Designing a nanobody against an archaeal DUF424 family protein

The target is a DUF424 family protein from Archaea, or possibly one domain of it: MQKEKFIAWLKQFSHPVGHTIAACDLPLLGRTLTLNSNGKEISVNAGFYGGKKVTKDELIFHLKRGDFLNLIGQEVVTTAEEIGAAHKESKVFLSSENDEEVPHVQVYKMKI

The starting nanobody, numbered sequentially along the chain like the target: EVQLVESGGGLVQAGGSLRLSCVASGITYDLDFMAWYRQPPGNERDWVATIYGEYTFYADSVKGRFTVSRDNAKNTLYLQMNSLEPEDTATYYCWDQYNKIWGQGTLVTVSS

A model of the two together, with the target as the first chain:
Amino acid sequence: MQKEKFIAWLKQFSHPVGHTIAACDLPLLGRTLTLNSNGKEISVNAGFYGGKKVTKDELIFHLKRGDFLNLIGQEVVTTAEEIGAAHKESKVFLSSENDEEVPHVQVYKMKI
Amino acid sequence: EVQLVESGGGLVQAGGSLRLSCVASGITYDLDFMAWYRQPPGNERDWVATIYGEYTFYADSVKGRFTVSRDNAKNTLYLQMNSLEPEDTATYYCWDQYNKIWGQGTLVTVSS
Repeated sequence: MQKEKFIAWLKQFSHPVGHTIAACDLPLLGRTLTLNSNGKEISVNAGFYGGKKVTKDELIFHLKRGDFLNLIGQEVVTTAEEIGAAHKESKVFLSSENDEEVPHVQVYKMKI
Repeated sequence: EVQLVESGGGLVQAGGSLRLSCVASGITYDLDFMAWYRQPPGNERDWVATIYGEYTFYADSVKGRFTVSRDNAKNTLYLQMNSLEPEDTATYYCWDQYNKIWGQGTLVTVSS
């Protein structure tokens, strides 16, 4: 019997201009990372990312339906790129305390 | 801790202009997901404008008259309000979607 494994934290928000999906890789919740471009600290804030644990299939479901995506981590960013929800050139990189590179992407899905 | 402080409100004649400021302290990322709301006297808080990364969005009632912008070096969000009308009278609040906090508000009164 195969069981789906959780890969990410996911939270969703409704607001006047659309539906936001905030997701991060499981180990990242609550951590502080540094944006490589300007050195500013980024908190993987549980209030923003820490909704529920999701499997890859559940993540894909929400990524396809969100108007805005805010994603931190290799698993969630790669998944978004694989399904075409994020362009690979749109990501920026954060650094952990151990100098591990962590991708981050913010997406607005423009209707054509 | 993140705090938002609005300023720049006041009394202005119809047709006039004001620029509101929202100074953020304790932020952990650039001001990439911020909004302005307003609460007219005796009414509920209404959405005015949102900035999300490089994109800006406006309520229909303010399009073409109001402009949201930011200066990340000063940790400040702006709302430029032109061609003000009496129905723009309200307390204006900034909102940080990432940290889910409100500012204290600044009162704008537009006289006929």

All structures and outcomes here are computed predictions, and none has been tested by experiment.

Trial 1. Problem: The starting nanobody is the parent sequence. Its Asp30, in CDR1, forms a salt bridge with target Lys40, and its Asn99, in CDR3, grazes target Asn45. What does D30N+N99I do? Solution: Predicted affinity falls, and the variant has no reliable placement on the target. Neutral asparagine cannot form a salt bridge, which may contribute, but the isoleucine could equally be responsible.

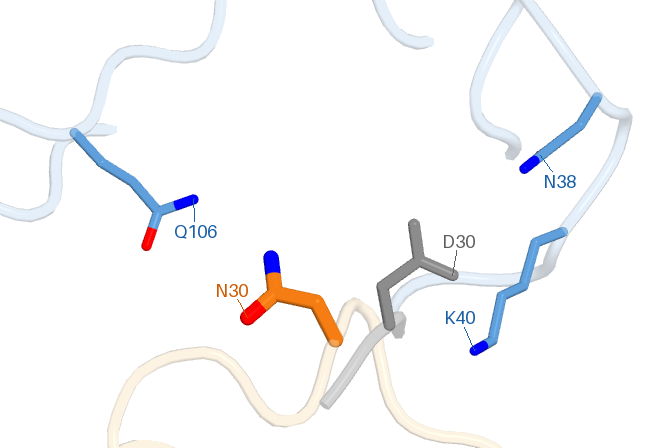
D30N near target Asn38, Lys40 and Gln106, with the old side chain gray, the new one orange and target residues blue. Only one of the repeated predictions is pictured each time, with dashes for its possible hydrogen bonds; the text goes by what most predictions agree on, which may be fewer bonds.

Trial 2. Problem: Binder Tyr29, in CDR1, rests on target Ile42, while Tyr55, in CDR2, lies against target Tyr108 and Met110. How does Y29H+Y55T fare? Solution: It lowers predicted affinity and leaves the binding geometry uncertain. Both replacements are smaller and may cover these hydrophobic partners less well, though their effects cannot be separated.

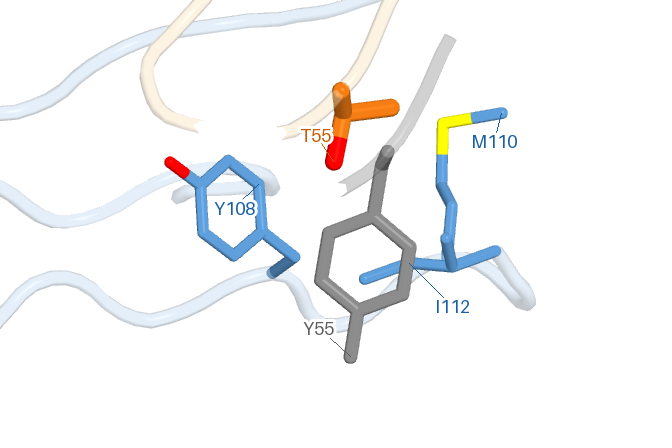
Y55T with target Tyr108, Met110 and Ile112.

Trial 3. Problem: Phe57, in the binder's CDR2, packs against target Val17, Phe68 and Tyr108. What happens when F57L exchanges its ring for a branched hydrophobic chain? Solution: Predicted affinity falls, with no dependable model of the complex. Leucine probably lacks the reach and flat face to span this partly aromatic patch.

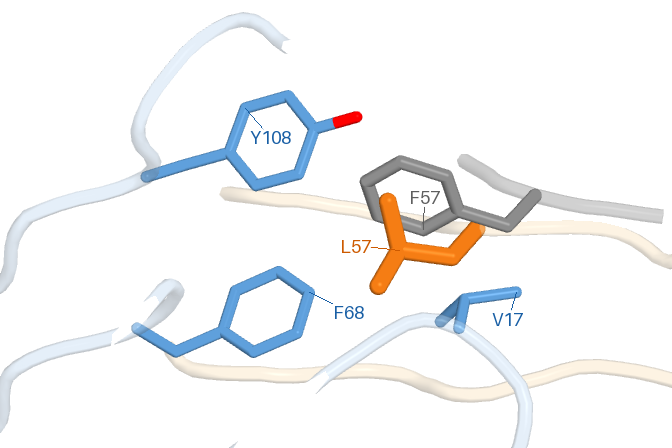
F57L beside target Val17, Phe68 and Tyr108.

Trial 4. Problem: F57N puts a small amide in place of the same binder ring, next to target Val17, Phe68 and Tyr108. What follows? Solution: Again predicted affinity falls, and no convincing pose emerges. Asparagine offers little nonpolar surface, and burying its amide here would likely cost hydrogen bonds to water.

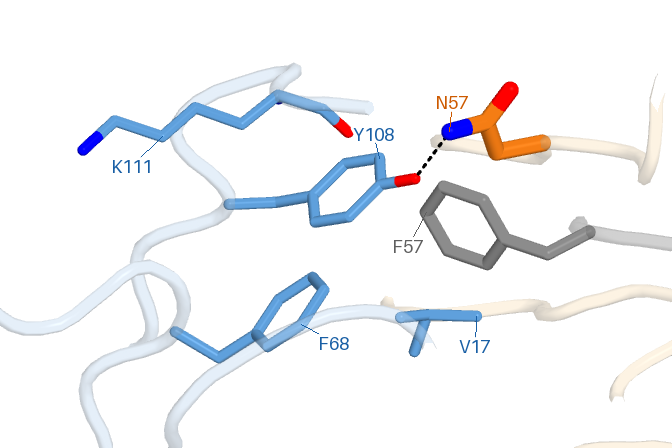
F57N with target Val17, Phe68, Tyr108 and Lys111.

Trial 5. Problem: Binder Thr28, in CDR1, only brushes the target strand from Lys40 to Ser43, and Tyr55 packs against target Tyr108 and Met110. What is the effect of T28I+Y55N? Solution: The pair reduces predicted affinity, and the nanobody cannot be placed with confidence. Asparagine may be too short and polar for the partners of Tyr55, but T28I could share the blame.

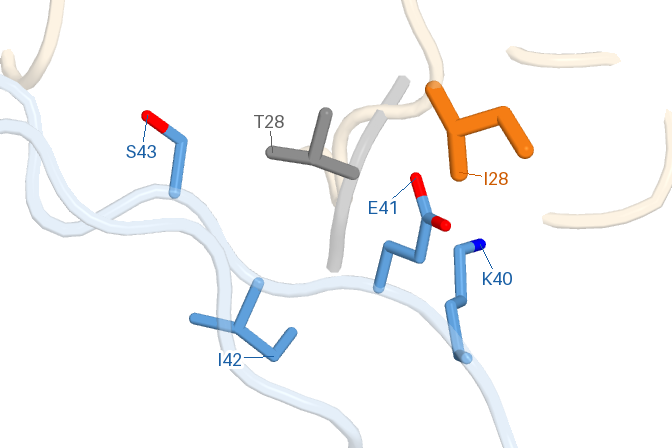
T28I alongside target Lys40, Glu41, Ile42 and Ser43.

Trial 6. Problem: F57I places isoleucine, which branches close to the backbone, where the binder's ring meets target Val17, Phe68 and Tyr108. How does it compare with the parent sequence? Solution: Predicted affinity falls, without a trustworthy pose. Together with leucine and asparagine, this suggests that the site needs the size and shape of a ring as well as hydrophobicity.

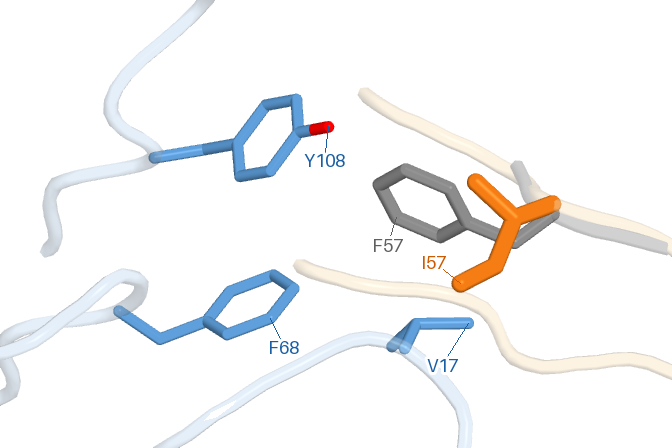
F57I laid onto the parent sequence's pose, with target Val17, Phe68 and Tyr108.

Trial 7. Problem: Binder Asp32, in CDR1, hydrogen-bonds to target Gln106. Lys100, in CDR3, packs on target Phe13, bonds to the backbone of Gly47 and sits near the like charge of Lys11. What does D32S+K100Q do? Solution: Predicted affinity rises sharply, and this variant becomes the parent sequence. Ser32 makes no consistent contact in this model, and Gln100 retains only the packing on Phe13. Binder Gln97 gains hydrogen bonds to target His15 and Thr20 and packs on the latter, while binder Tyr52 stops packing on target Val107. Relief of repulsion from Lys11 plausibly lets CDR3 settle, although neither mutation is tested alone.

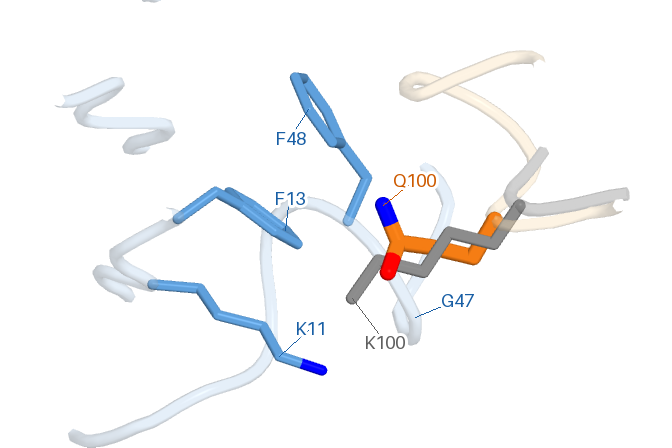
K100Q among target Lys11, Phe13, Gly47 and Phe48.

Trial 8. Problem: Phe33, in the binder's CDR1, now contacts target His15, Val17 and Phe68. What comes of F33P? Solution: There is a steep fall in predicted affinity. Pro33 has no lasting contact with the target, and the hydrogen bonds from binder Gln97 to target His15 and from the binder's Tyr98 backbone to target Asn45 disappear. Removing the large ring probably leaves a gap, and proline may also distort the backbone.

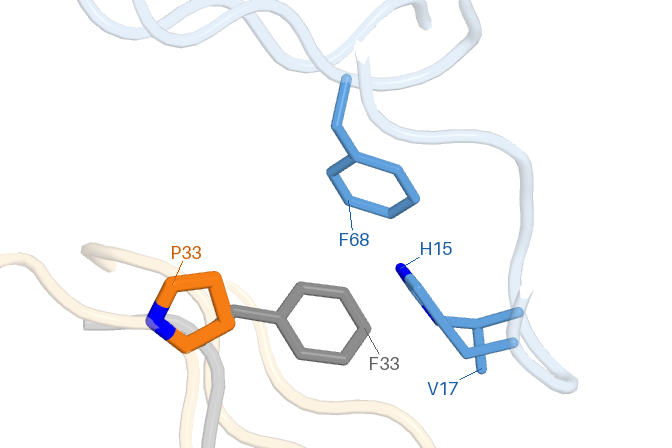
F33P facing target His15, Val17 and Phe68.

Trial 9. Problem: In the present parent sequence, Phe57 still packs against target Val17, Phe68 and Tyr108. How does F57L behave in this background? Solution: Predicted affinity falls heavily. Leu57 reaches only Val17, and binder Tyr52 loses its packing on Tyr108. In CDR3, Gln97 picks up target Phe13, and Tyr98 trades one hydrogen bond with target Asn45 for another. The ring at 57 appears to hold together an aromatic cluster across the interface.

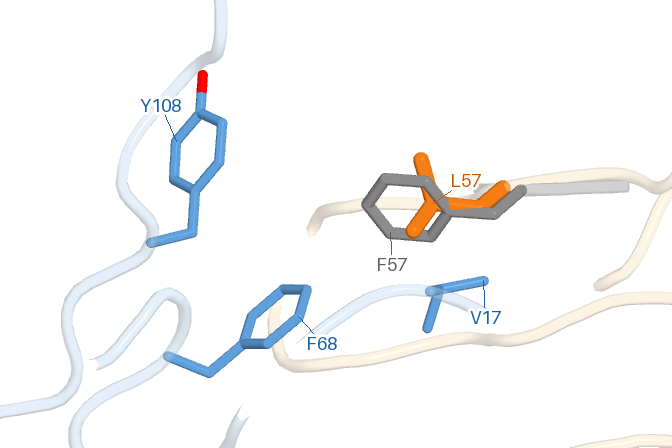
F57L against target Val17, Phe68 and Tyr108.

Trial 10. Problem: Binder Thr50, in CDR2, lightly touches target Val17. What happens with the longer side chain of T50K? Solution: Predicted affinity drops a long way, and the model finds no reliable pose. A long, charged lysine probably has neither room nor an acidic partner beside the valine.

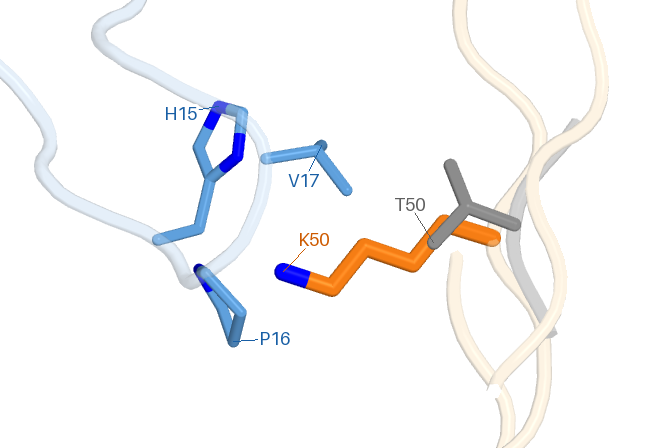
T50K near target His15, Pro16 and Val17.

Trial 11. Problem: Binder Phe33 packs against target His15, Val17 and Phe68, and Tyr55 against target Tyr108 and Met110. Where does F33G+Y55F lead? Solution: It brings a large fall in predicted affinity. The nanobody adopts a different pose, with the Gly33 backbone bonding to target Gln106 and Tyr108, and Phe55 lying on target Val92. Given the proline result, losing the ring at 33 is the likelier cause, but Y55F is not tested separately.

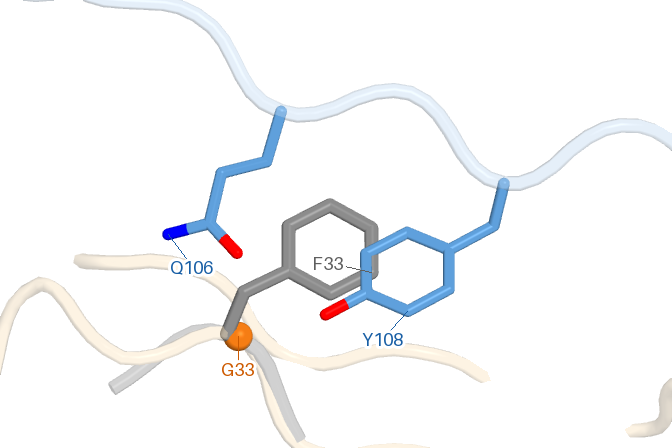
F33G with target Gln106 and Tyr108, the old binder laid onto the new pose.

Trial 12. Problem: Leu31, in the binder's CDR1, hydrogen-bonds through its backbone to target Gln106, and Tyr55 covers target Tyr108 and Met110. What does L31Y+Y55M change? Solution: Predicted affinity stays about level, and the parent sequence is kept. Tyr31 packs on Gln106, while Met55 preserves the contacts with Tyr108 and Met110. A long, flexible hydrophobic chain seems able to stand in for the ring at 55, unless the two mutations offset each other.

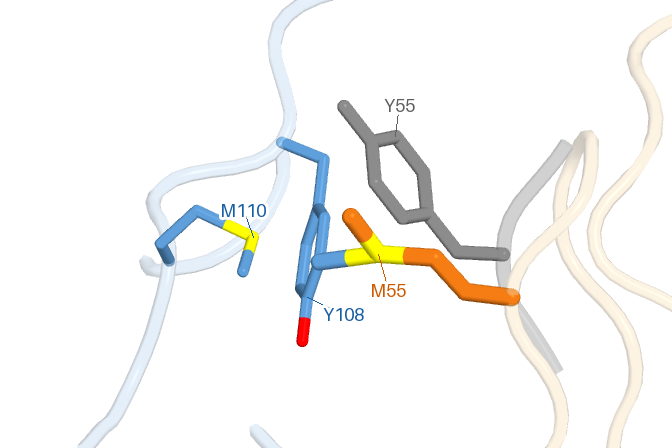
Y55M next to target Tyr108 and Met110.

Trial 13. Problem: Binder Tyr52, in CDR2, packs against target Phe68, Gln106 and Tyr108 and hydrogen-bonds to the backbone of Val107. What is the result of removing its hydroxyl with Y52F? Solution: Predicted affinity rises, and the mutation joins the parent sequence. Phe52 keeps the packing and extends it to Val107, and binder Tyr29 gains contact with target Leu35. The hydrogen bond may not have repaid the cost of burying the hydroxyl, and the bare ring may sit more snugly.

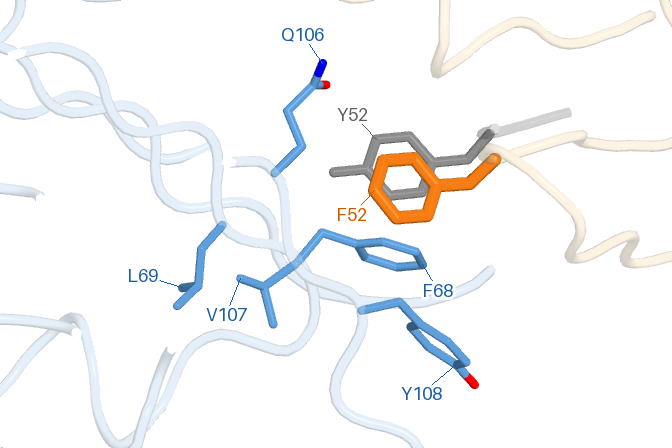
Y52F among target Phe68, Leu69, Gln106, Val107 and Tyr108.

Trial 14. Problem: In the updated parent sequence, Ser32 hydrogen-bonds to target Gln106. How does S32G fare? Solution: Predicted affinity falls. Gly32 scarcely touches Gln106, so the likely costs are the missing hydrogen bond and a more flexible CDR1.

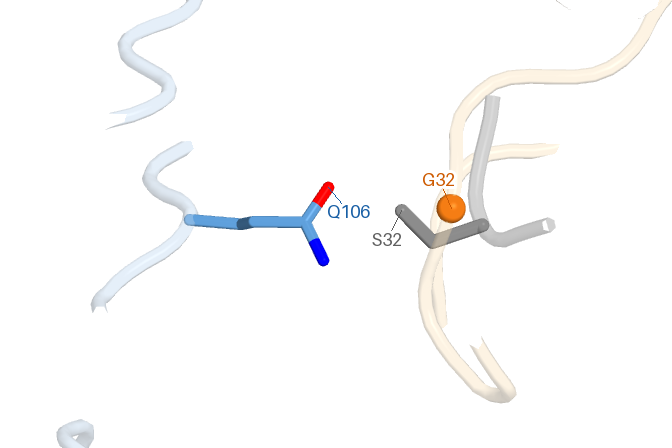
S32G beside target Gln106.

Trial 15. Problem: Binder Phe52 lies against target Phe68, Gln106, Val107 and Tyr108, and Trp95, in CDR3, against target His15. What does F52S+W95R do? Solution: Predicted affinity falls greatly, and no credible pose remains. Serine probably leaves a cavity at 52, while arginine brings a charge where a broad ring lay. Either could account for the loss.

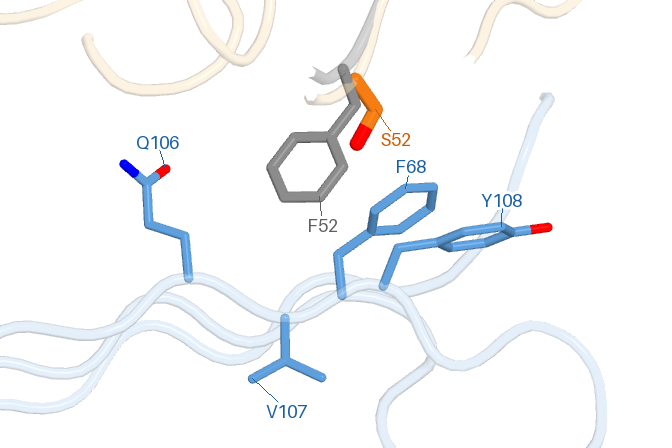
F52S laid onto the parent sequence's pose, with target Phe68, Gln106, Val107 and Tyr108.

Trial 16. Problem: Binder Tyr29 now packs against target Leu35, Ile42 and His104, and also hydrogen-bonds to that histidine. What follows from Y29R? Solution: The mutation sharply lowers predicted affinity and leaves the nanobody's placement unresolved. A positive charge is probably ill suited to this largely hydrophobic patch, especially with target Lys40 nearby.

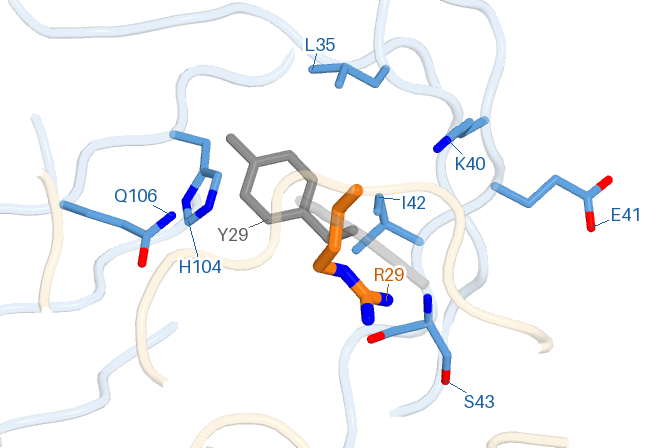
Y29R laid onto the parent sequence's pose, with target Leu35, Lys40 to Ser43, His104 and Gln106.

Trial 17. Problem: Binder Tyr29 contacts target Leu35, Ile42 and His104, while Phe52 contacts target Phe68 and Gln106 to Tyr108. What is the effect of Y29P+F52L? Solution: Predicted affinity falls far below that of the parent sequence. Pro29 keeps only Ile42, and Leu52 only Phe68 and Tyr108. Binder Phe57 loses those same aromatic partners, and Gln97 its bond to target His15. New hydrogen bonds, from binder Ser32 to Tyr108 and from binder Tyr37 and Thr50 to His15, do not compensate. The aromatic cluster appears to loosen, though either mutation could be the trigger.

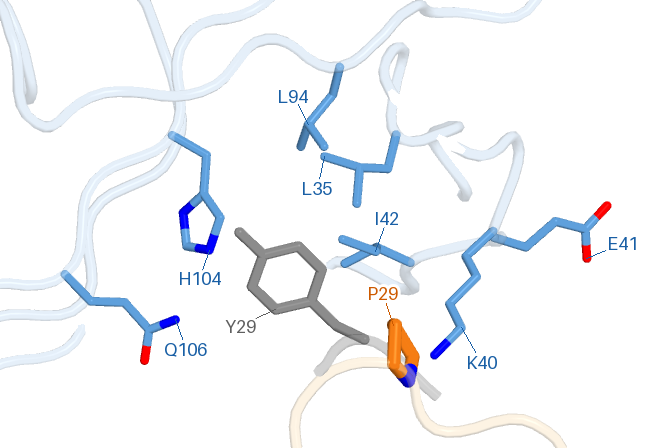
Y29P with nearby target residues including Leu35, Ile42 and His104.

Trial 18. Problem: Binder Asp30 now just grazes target Gln106. Gln97 hydrogen-bonds to target His15 and Thr20 and packs on Thr20 and Phe48. How does D30L+Q97Y turn out? Solution: The result is a large fall in predicted affinity. Leu30 finds no steady partner, and Tyr97 packs on target Phe13 and His15 in place of glutamine's contacts. Binder Gln100 gains target Gly47, but binder Phe33 loses target Phe68. Tyrosine may be too bulky for the space by Thr20, though the loss of Asp30 may also matter.

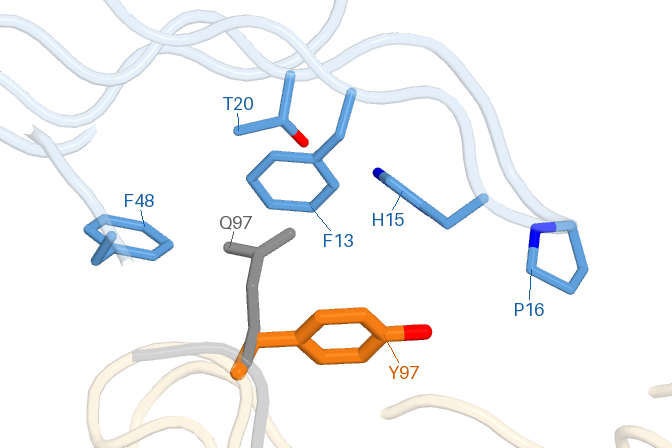
Q97Y among target Phe13, His15, Pro16, Thr20 and Phe48.

Trial 19. Problem: Binder Tyr29 meets target Leu35, Ile42 and His104, and Gln97 meets target His15, Thr20 and Phe48, each with both packing and hydrogen bonding. What happens with Y29L+Q97L? Solution: Predicted affinity is essentially unchanged, so the parent sequence stays. Leu29 makes no persistent contact, Leu97 packs on target Phe13, Thr20 and Phe48, and binder Asn99 gains a hydrogen bond to target Asn45. Leucine is close to glutamine in size, and its packing may make up for the lost bonds. The contacts do not clearly explain why giving up Tyr29 costs so little.

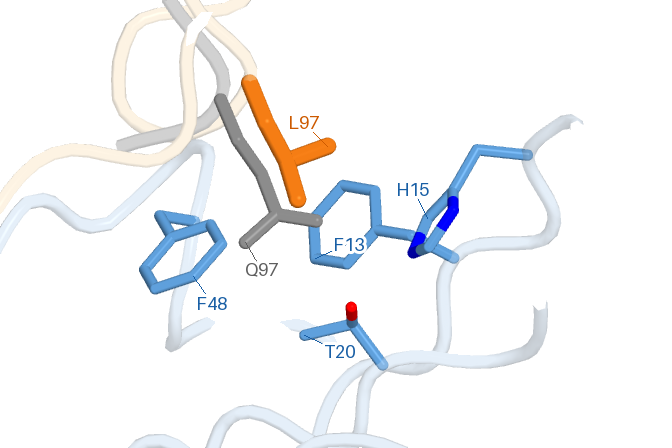
Q97L with target Phe13, His15, Thr20 and Phe48.

The best design overall carries D32S+Y52F+K100Q, with a confidently modelled interface and much higher predicted affinity than the starting nanobody: EVQLVESGGGLVQAGGSLRLSCVASGITYDLSFMAWYRQPPGNERDWVATIFGEYTFYADSVKGRFTVSRDNAKNTLYLQMNSLEPEDTATYYCWDQYNQIWGQGTLVTVSS

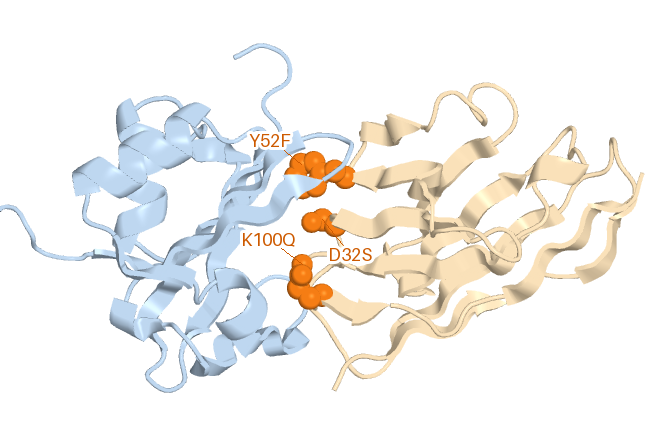
The final complex, with the target pale blue, the binder pale orange and the side chains that differ from the start as orange spheres.

Against this target, the predictions favor aromatic rings over the surface formed by its His15, Val17, Phe68, Val107 and Tyr108. Binder positions 33, 52 and 57 supply them, with phenylalanine preferred to tyrosine at 52 and to every replacement tried at 57. Around them, the final model places binder Trp47 on target Pro16 and Val17, Thr50 on Val17 and Trp95 on His15. Position 55 seems to want a long hydrophobic side chain, tyrosine or methionine, over target Tyr108 and Met110.

Elsewhere the predictions favor serine over glycine at binder position 32, where it bonds to target Gln106, and a medium-sized residue at 97, glutamine or perhaps leucine, against target Thr20 and Phe48. Binder Tyr98 lies on target Phe48 and Tyr49 but is never varied, and Tyr29 appears replaceable in at least one combination. Neutral glutamine at 100, near target Lys11, belongs to the pair with the largest predicted gain. The changes to avoid, by these predictions, are shrinking the central rings and placing a positive charge at binder position 29 or 50.